# Substitutions in a minibinder against Pseudonocardia thioredoxin

The target is thioredoxin from Pseudonocardia.

Target sequence: MARTRIRELVVVHDARCATCSRIAQELPGCVTVRVRARSCREPRLAEIYPNLPADVAGCWVPAVGVVRTDGQVRWWPGMRGVLGIAPVLRPGSLPVAVRLLREAVAARR

Starting binder sequence: NERIKFYIYVAREILEMFRDLRRRGRGERRRHALRELLELARALRRSFRDFAREEEPSEELEELIRRAERLIRRLVREIEDYIASQ

This is the structural model for those sequences.
């Protein structure tokens, strides 16, 4: 019965990663809310997102941030992002979303 | 019931990744990947338990929940047992 009021998703990735543009390009088609792409290399990213996990801010692992309508952000690092996007996932998009996240996590190396 | 299908699909994806890791030669990268996979499986289990507690299931939905719970629990245990045997 509790309804998630999600405003948007934020994907934090390493902008210098060759495959990271693919998740930014394709994830919006998998979900019912806007997806904003951010680079872990952006100056002042931690000021924008004060609860950003340190390993995400340090470009060690990508993450999905679930931004609620009240402005709170819950971070789902790595493959756990699959769990974070579940409430806003379009029907039939789960396989594509899983592949995009697997590729983004793998590309961190 | 779309939510239950989600949990079953993700559990099957974890199982497939587990099987792939078992086929690789042993090493530190493989051990690390196995531990990461276990943590993902445990996170899935926690999320499913929270979902199942929210539901007021019909008799049909109850059976689907039980089957998904058994699948997820078995998956976690299988990965745990494998890692412990290494």
């Amino acid at each position: 019965m509790a309804r998630t009021r999600i405003r948007e998703l934020v994907v934090v990735h390493d902008a210098r990663c060759a495959t990271c543009s693919r998740i930014a390009q394709e994830l919006p088609g998998c979900v019912t809310v806007r997806v904003r792409a951010r680079s872990c290399r952006e100056p002042r990213l931690a000021e924008i997102y004060p609860n950003l996990p340190a390993d995400v801010a340090g470009c060690w692992v990508p993450a999905v941030g679930v931004v609620r309508t009240d402005g709170q952000v819950r971070w789902w690092p790595g493959m756990r992002g699959v769990l974070g996007i579940a409430p806003v996932l379009r029907p039939g998009s789960l396989p594509v979303a899983v592949r995009l996240l697997r590729e983004a996590v793998a590309a961190r190396r | 019931n779309e939510r239950i299908k989600f949990y079953i699909y993700v559990a099957r994806e974890i199982l497939e990744m587990f099987r792939d890791l078992r086929r690789r030669g042993r090493g530190e990268r493989r051990r690390h990947a196995l531990r990461e996979l276990l943590e993902l499986a445990r996170a899935l289990r926690r999320s499913f338990r929270d979902f199942a507690r929210e539901e007021e299931p019909s008799e049909e939905l109850e059976e689907l929940i039980r089957r998904a719970e058994r699948l997820i629990r078995r998956l976690v245990r299988e990965i745990e047992d494998y890692i412990a045997s290494q």

All structures and binding effects described here are computed predictions, not experimental measurements.

## E36->K

Is E36->K expected to enhance or reduce the starting binder's affinity?

It is expected to reduce it sharply. E36, on the binder's second helix, forms a salt bridge with target R108. Lysine puts a positive charge opposite that arginine, probably turning attraction into repulsion, and the candidate has no reliable bound position.

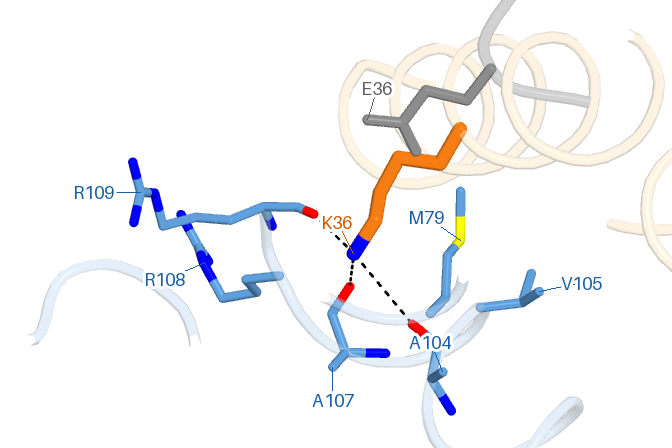
Binder E36->K near target R108 and its neighbors, with the old side chain gray, the new one orange and target residues blue. In every panel, a dashed line is a polar contact in that particular model; the text goes by what most predictions agree on, which may be fewer bonds.

## E36->N

In which direction does E36->N shift affinity?

Downward; predicted affinity drops steeply. Asparagine is polar but neutral, and shorter than glutamate, so it cannot keep the salt bridge to target R108. No convincing complex emerges, which suggests that polarity alone is insufficient here.

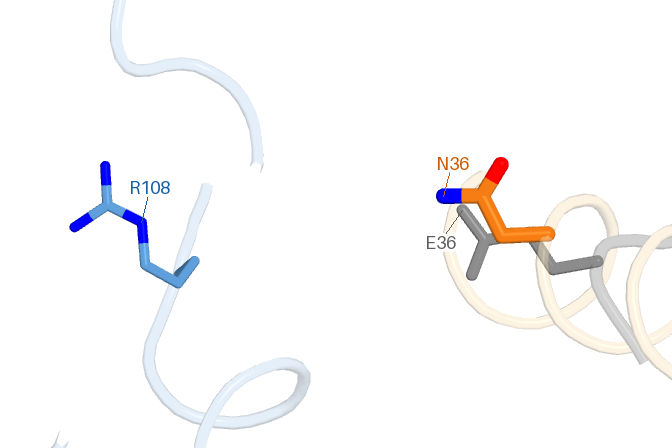
Binder E36->N with target R108.

## A43->F

What is the binding verdict on A43->F?

Unfavorable: much weaker predicted binding. A43, on the binder's second helix, only grazes target R80 and L83. A phenyl ring may be too bulky for that space, though the candidate's placement is too uncertain to confirm a clash.

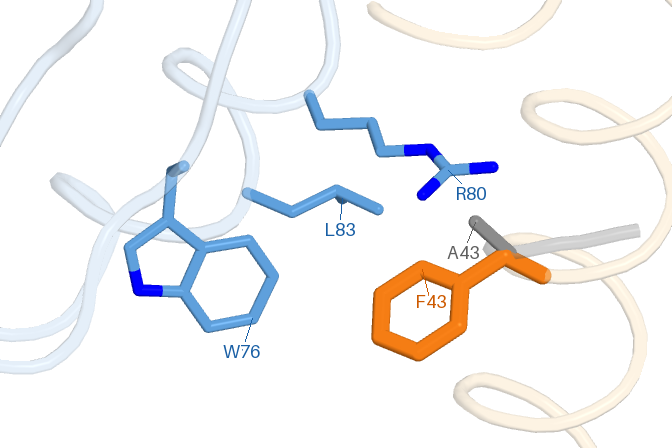
Binder A43->F with target W76, R80 and L83.

## E39->P

How does E39->P fare against the best design so far?

It fares far worse in the prediction, with no dependable docking. Binder E39 has only a light contact with target R80, so the likelier cause is the backbone: proline lacks an amide hydrogen and could distort the second helix.

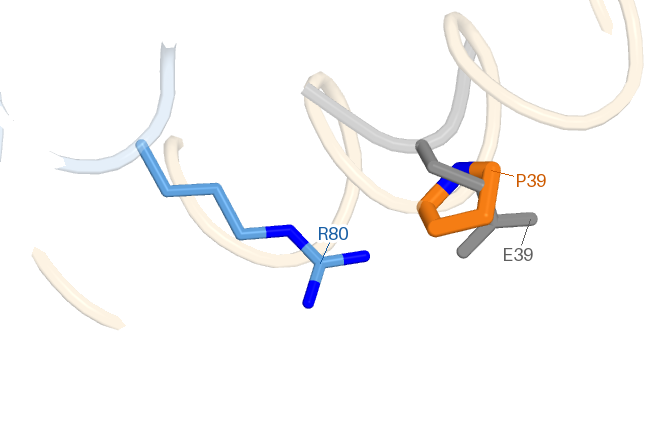
Binder E39->P with target R80.

## V10->E

Does binding rise after V10->E?

No, it is predicted to fall a long way. V10, on the binder's first helix, brushes target V82 and L94. Glutamate would bring a charge among these nonpolar side chains, a plausible reason why no clear binding arrangement is found.

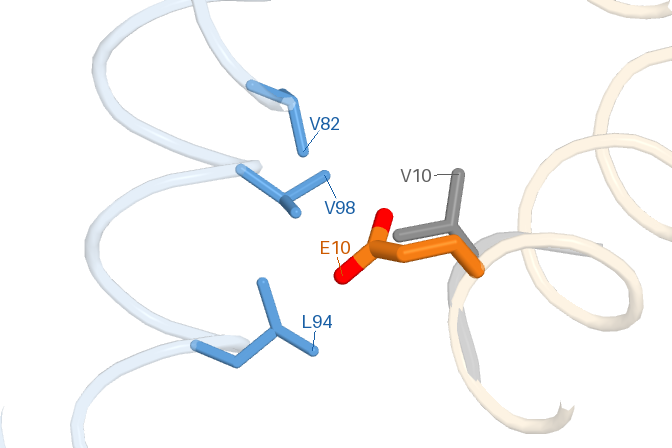
Binder V10->E, laid onto the earlier design's pose, with target V82, L94 and V98.

## E36->L

Is there reason to worry that E36->L harms binding?

Yes, binding is predicted to worsen greatly, and the docking becomes uncertain. Leucine suits a helix but cannot pair with the charge of target R108. As with lysine and asparagine, the missing carboxylate is the likely problem.

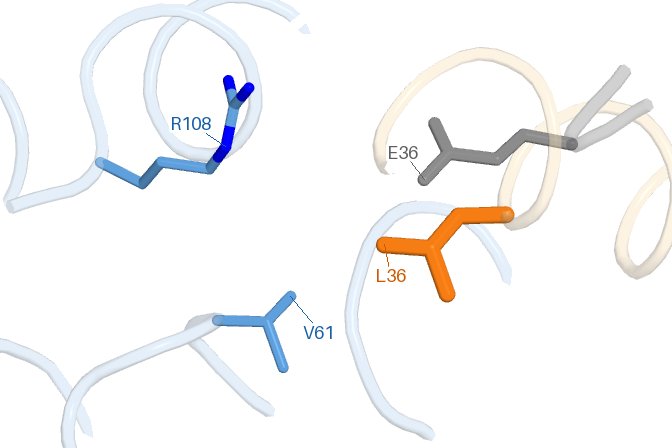
Binder E36->L with target V61 and R108.

## F6->L

Is F6->L expected to enhance or reduce affinity?

It is expected to reduce it severely. F6, on the binder's first helix, nestles against target V82, L83, A86 and L94. Leucine yields no trustworthy complex, perhaps because it cannot cover this hydrophobic patch as the broad ring does.

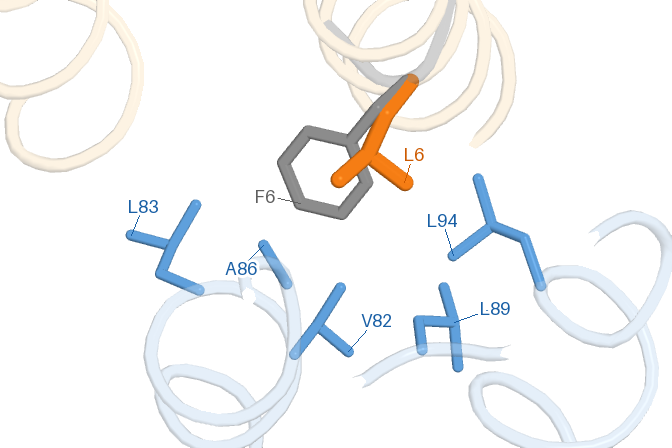
Binder F6->L, laid onto the earlier design's pose, with target V82, L83, A86, L89 and L94.

## K5->R + L40->F

Which way does K5->R + L40->F move affinity?

Upward; predicted affinity rises substantially. On the binder's second helix, L40 rests against target M79 and R80, and F40 keeps both while reaching L83. Binder D20 also gains a salt bridge to target R102. Position 5, on the first helix, has no lasting target contact with either side chain.

Wider packing by the ring is a plausible explanation, but neither substitution is tested alone. Both are carried forward in the best design so far.

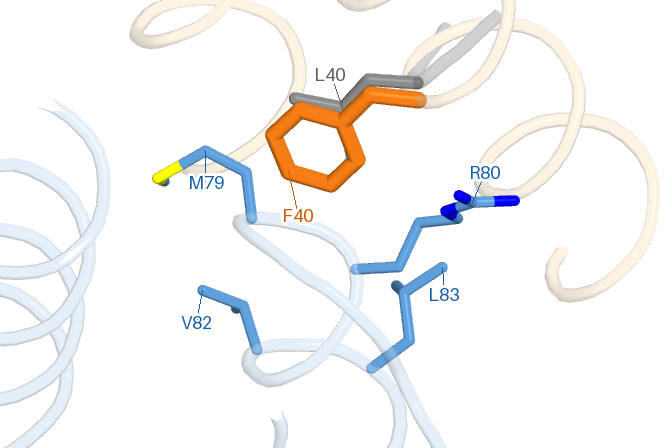
Binder L40->F with target M79, R80, V82 and L83.

## E36->A + F40->Q

What is the verdict on E36->A + F40->Q?

Unfavorable: modelled binding is far weaker, with no credible placement. Alanine removes the charged partner of target R108, while polar glutamine replaces the ring lying against target M79, R80 and L83. Either loss could contribute.

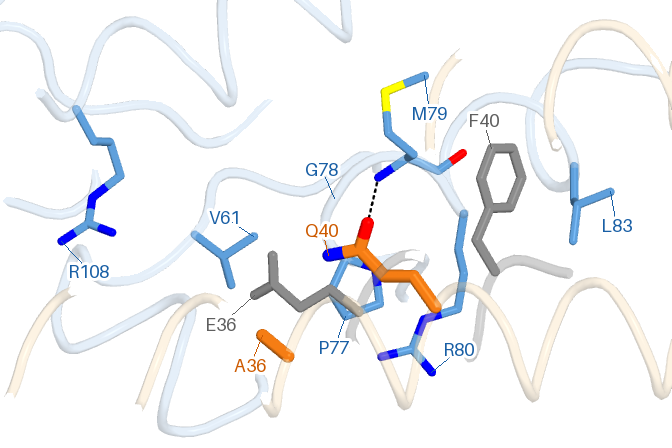
Binder E36->A + F40->Q with target residues including M79, R80, L83 and R108.

## E13->R + M17->Y

How does E13->R + M17->Y compare with the best design so far?

It is predicted to fare much worse. On the binder's first helix, E13 touches target V98 and forms a salt bridge with R102, while M17 lies against target M79 and R102. The candidate docks differently, and neither new residue keeps a steady target contact. Charge repulsion or tyrosine's bulk could be responsible.

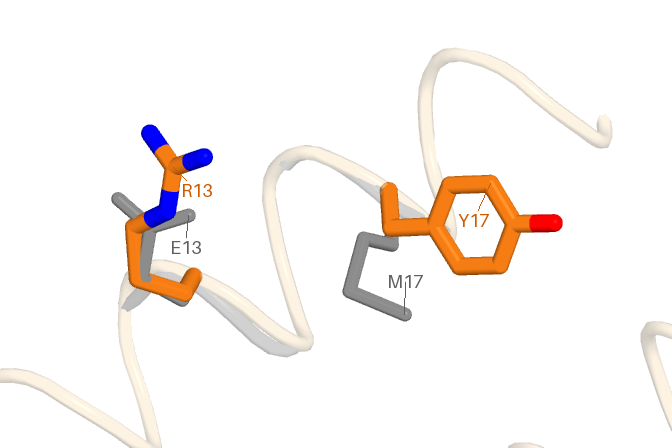
Binder E13->R + M17->Y, with the old binder laid onto the new pose and no target residue close enough to draw.

## E36->A

Does binding rise with E36->A alone?

No, computed binding falls heavily. The salt bridge to target R108 disappears, and alanine makes no stable contact in its place. Even with F40 present, the binder appears to depend on this charge pair.

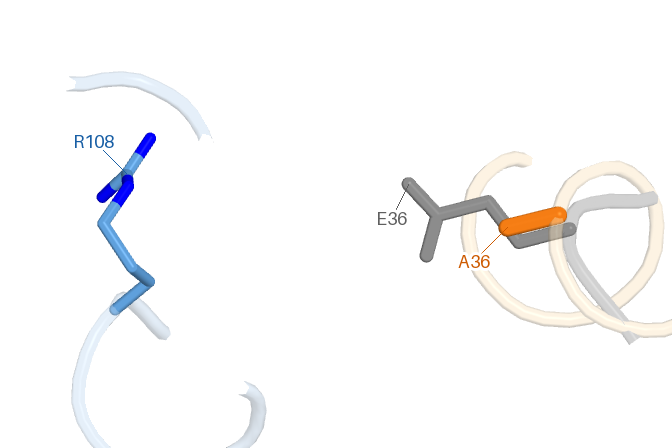
Binder E36->A with target R108.

## F6->I + D20->W

Should F6->I + D20->W raise concern about binding?

Yes, binding is predicted to be far worse, without a well-defined complex. Isoleucine replaces the ring covering target V82, L83, A86 and L94, and tryptophan removes a first-helix salt bridge to target R102. The result echoes F6->L, but the two effects cannot be separated.

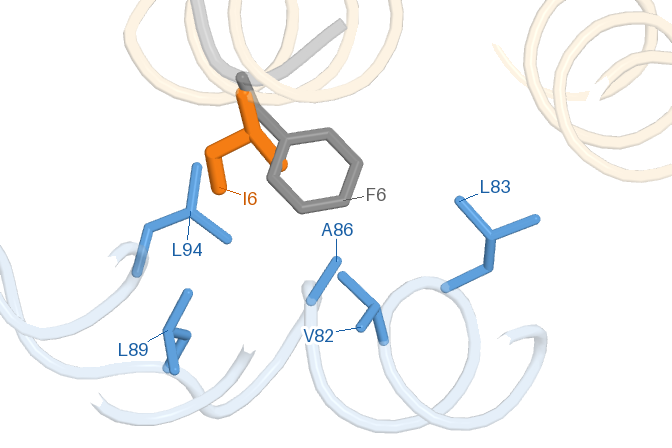
Binder F6->I with target V82, L83, A86, L89 and L94.

## F40->M + A43->K

Is F40->M + A43->K likely to enhance or reduce affinity?

A large reduction is expected, and the binder's placement is unreliable. Methionine gives up the ring that meets target M79, R80 and L83. Binder A43 now sits against target R80, where lysine could add both crowding and repulsion. Either substitution may be at fault.

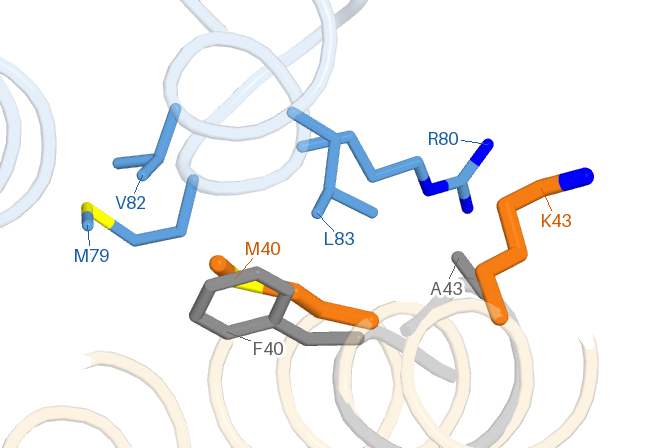
Binder F40->M + A43->K with target M79, R80, V82 and L83.

## E13->V

In which direction does E13->V shift affinity?

Upward; affinity is predicted to rise. Valine keeps the packing against target V98 and gives up the salt bridge to R102. A nonpolar neighbor may suit V98 better, and binder D20 already offers R102 an acidic partner. V13 is carried forward in the best design so far.

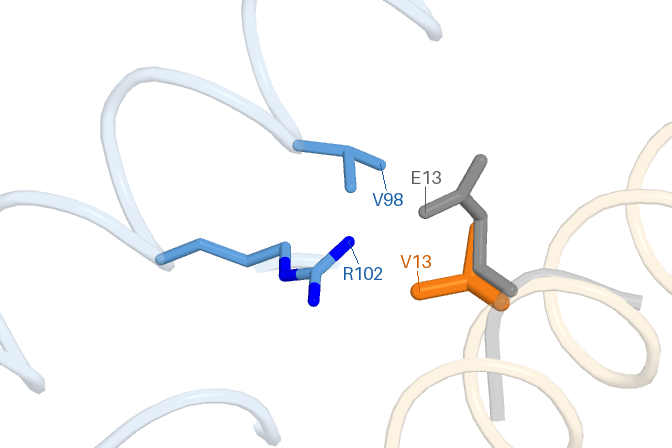
Binder E13->V with target V98 and R102.

## L44->A

What is the binding verdict on L44->A?

Indifferent: no real change is predicted. L44, on the binder's second helix, skims target L83, whereas alanine settles against it. Elsewhere, binder R29 loses its hydrogen bond to the backbone of target R109. These changes may be minor or may cancel, and L44 stays.

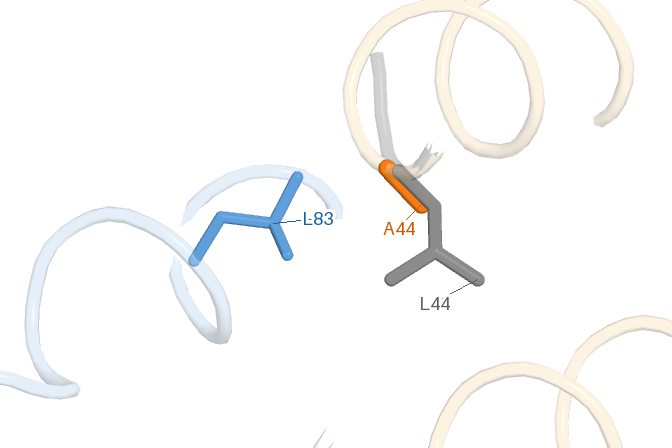
Binder L44->A with target L83.

## E39->A

How does E39->A fare beside the best design so far?

About equally, by prediction. Binder E39 now forms a salt bridge with target R80, which alanine hardly reaches, and the bond from binder R29 to target R109 is again lost. Neither seems essential, supporting the idea that proline's earlier harm comes through the backbone. E39 is retained.

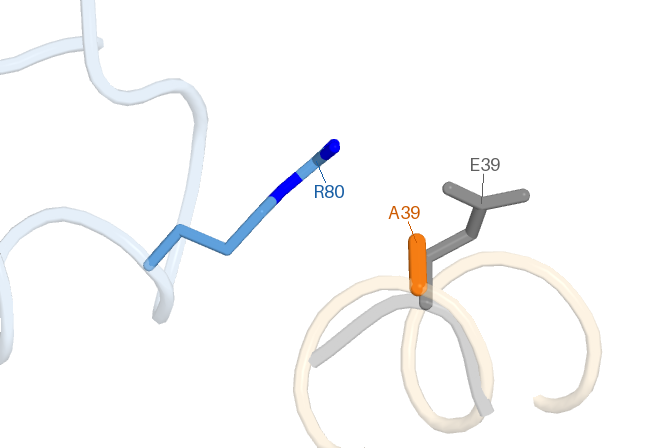
Binder E39->A with target R80.

## V13->N + L44->I

Does binding rise after V13->N + L44->I?

No, it is predicted to fall. N13 still touches target V98 and adds a hydrogen bond to R102, while I44 packs against target L83. Binder Y9 gains contact with target V98, but binder F40 loses L83. That loss, or greater polarity beside V98, may outweigh the gains; the contacts alone do not settle it. Neither substitution is kept.

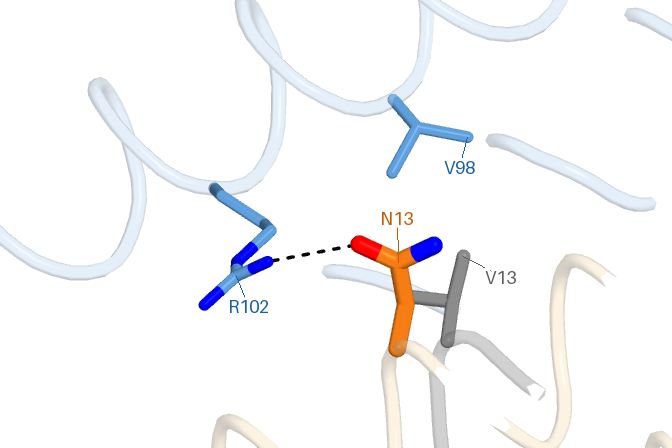
Binder V13->N with target V98 and R102.

## K5->R + E13->V + L40->F

The best design overall carries these three substitutions. It has a confidently modelled interface and is predicted to bind far better than the starting binder.

Final binder sequence: NERIRFYIYVARVILEMFRDLRRRGRGERRRHALRELLEFARALRRSFRDFAREEEPSEELEELIRRAERLIRRLVREIEDYIASQ

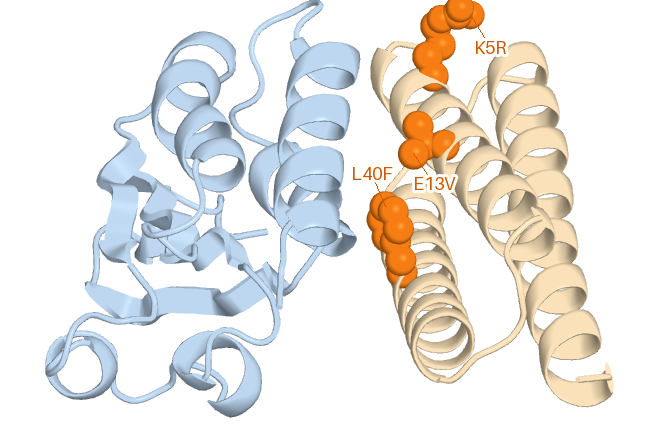
The whole final complex, with the target pale blue, the binder pale orange and side chains that differ from the start as orange spheres.

The predictions favor a hydrophobic center on the binder: phenylalanine at 6 against target V82, L83, A86 and L94, and valine at 13 against target V98. Phenylalanine at 40, introduced together with R5, covers target M79, R80 and L83. Binder Y9, V10 and M17 extend this packing.

Among the charged contacts, they favor glutamate at binder position 36 opposite target R108, where every replacement tried does far worse. Binder E16 and D20 pair with target R102, though neither is tested alone. The salt bridges from binder positions 13 and 39 appear dispensable, and alanine is tolerated at 39 or 44.

They also favor keeping binder position 43 small beside target R80. They argue against proline in the second helix, an acid at position 10, and smaller or polar replacements for the rings at 6 and 40.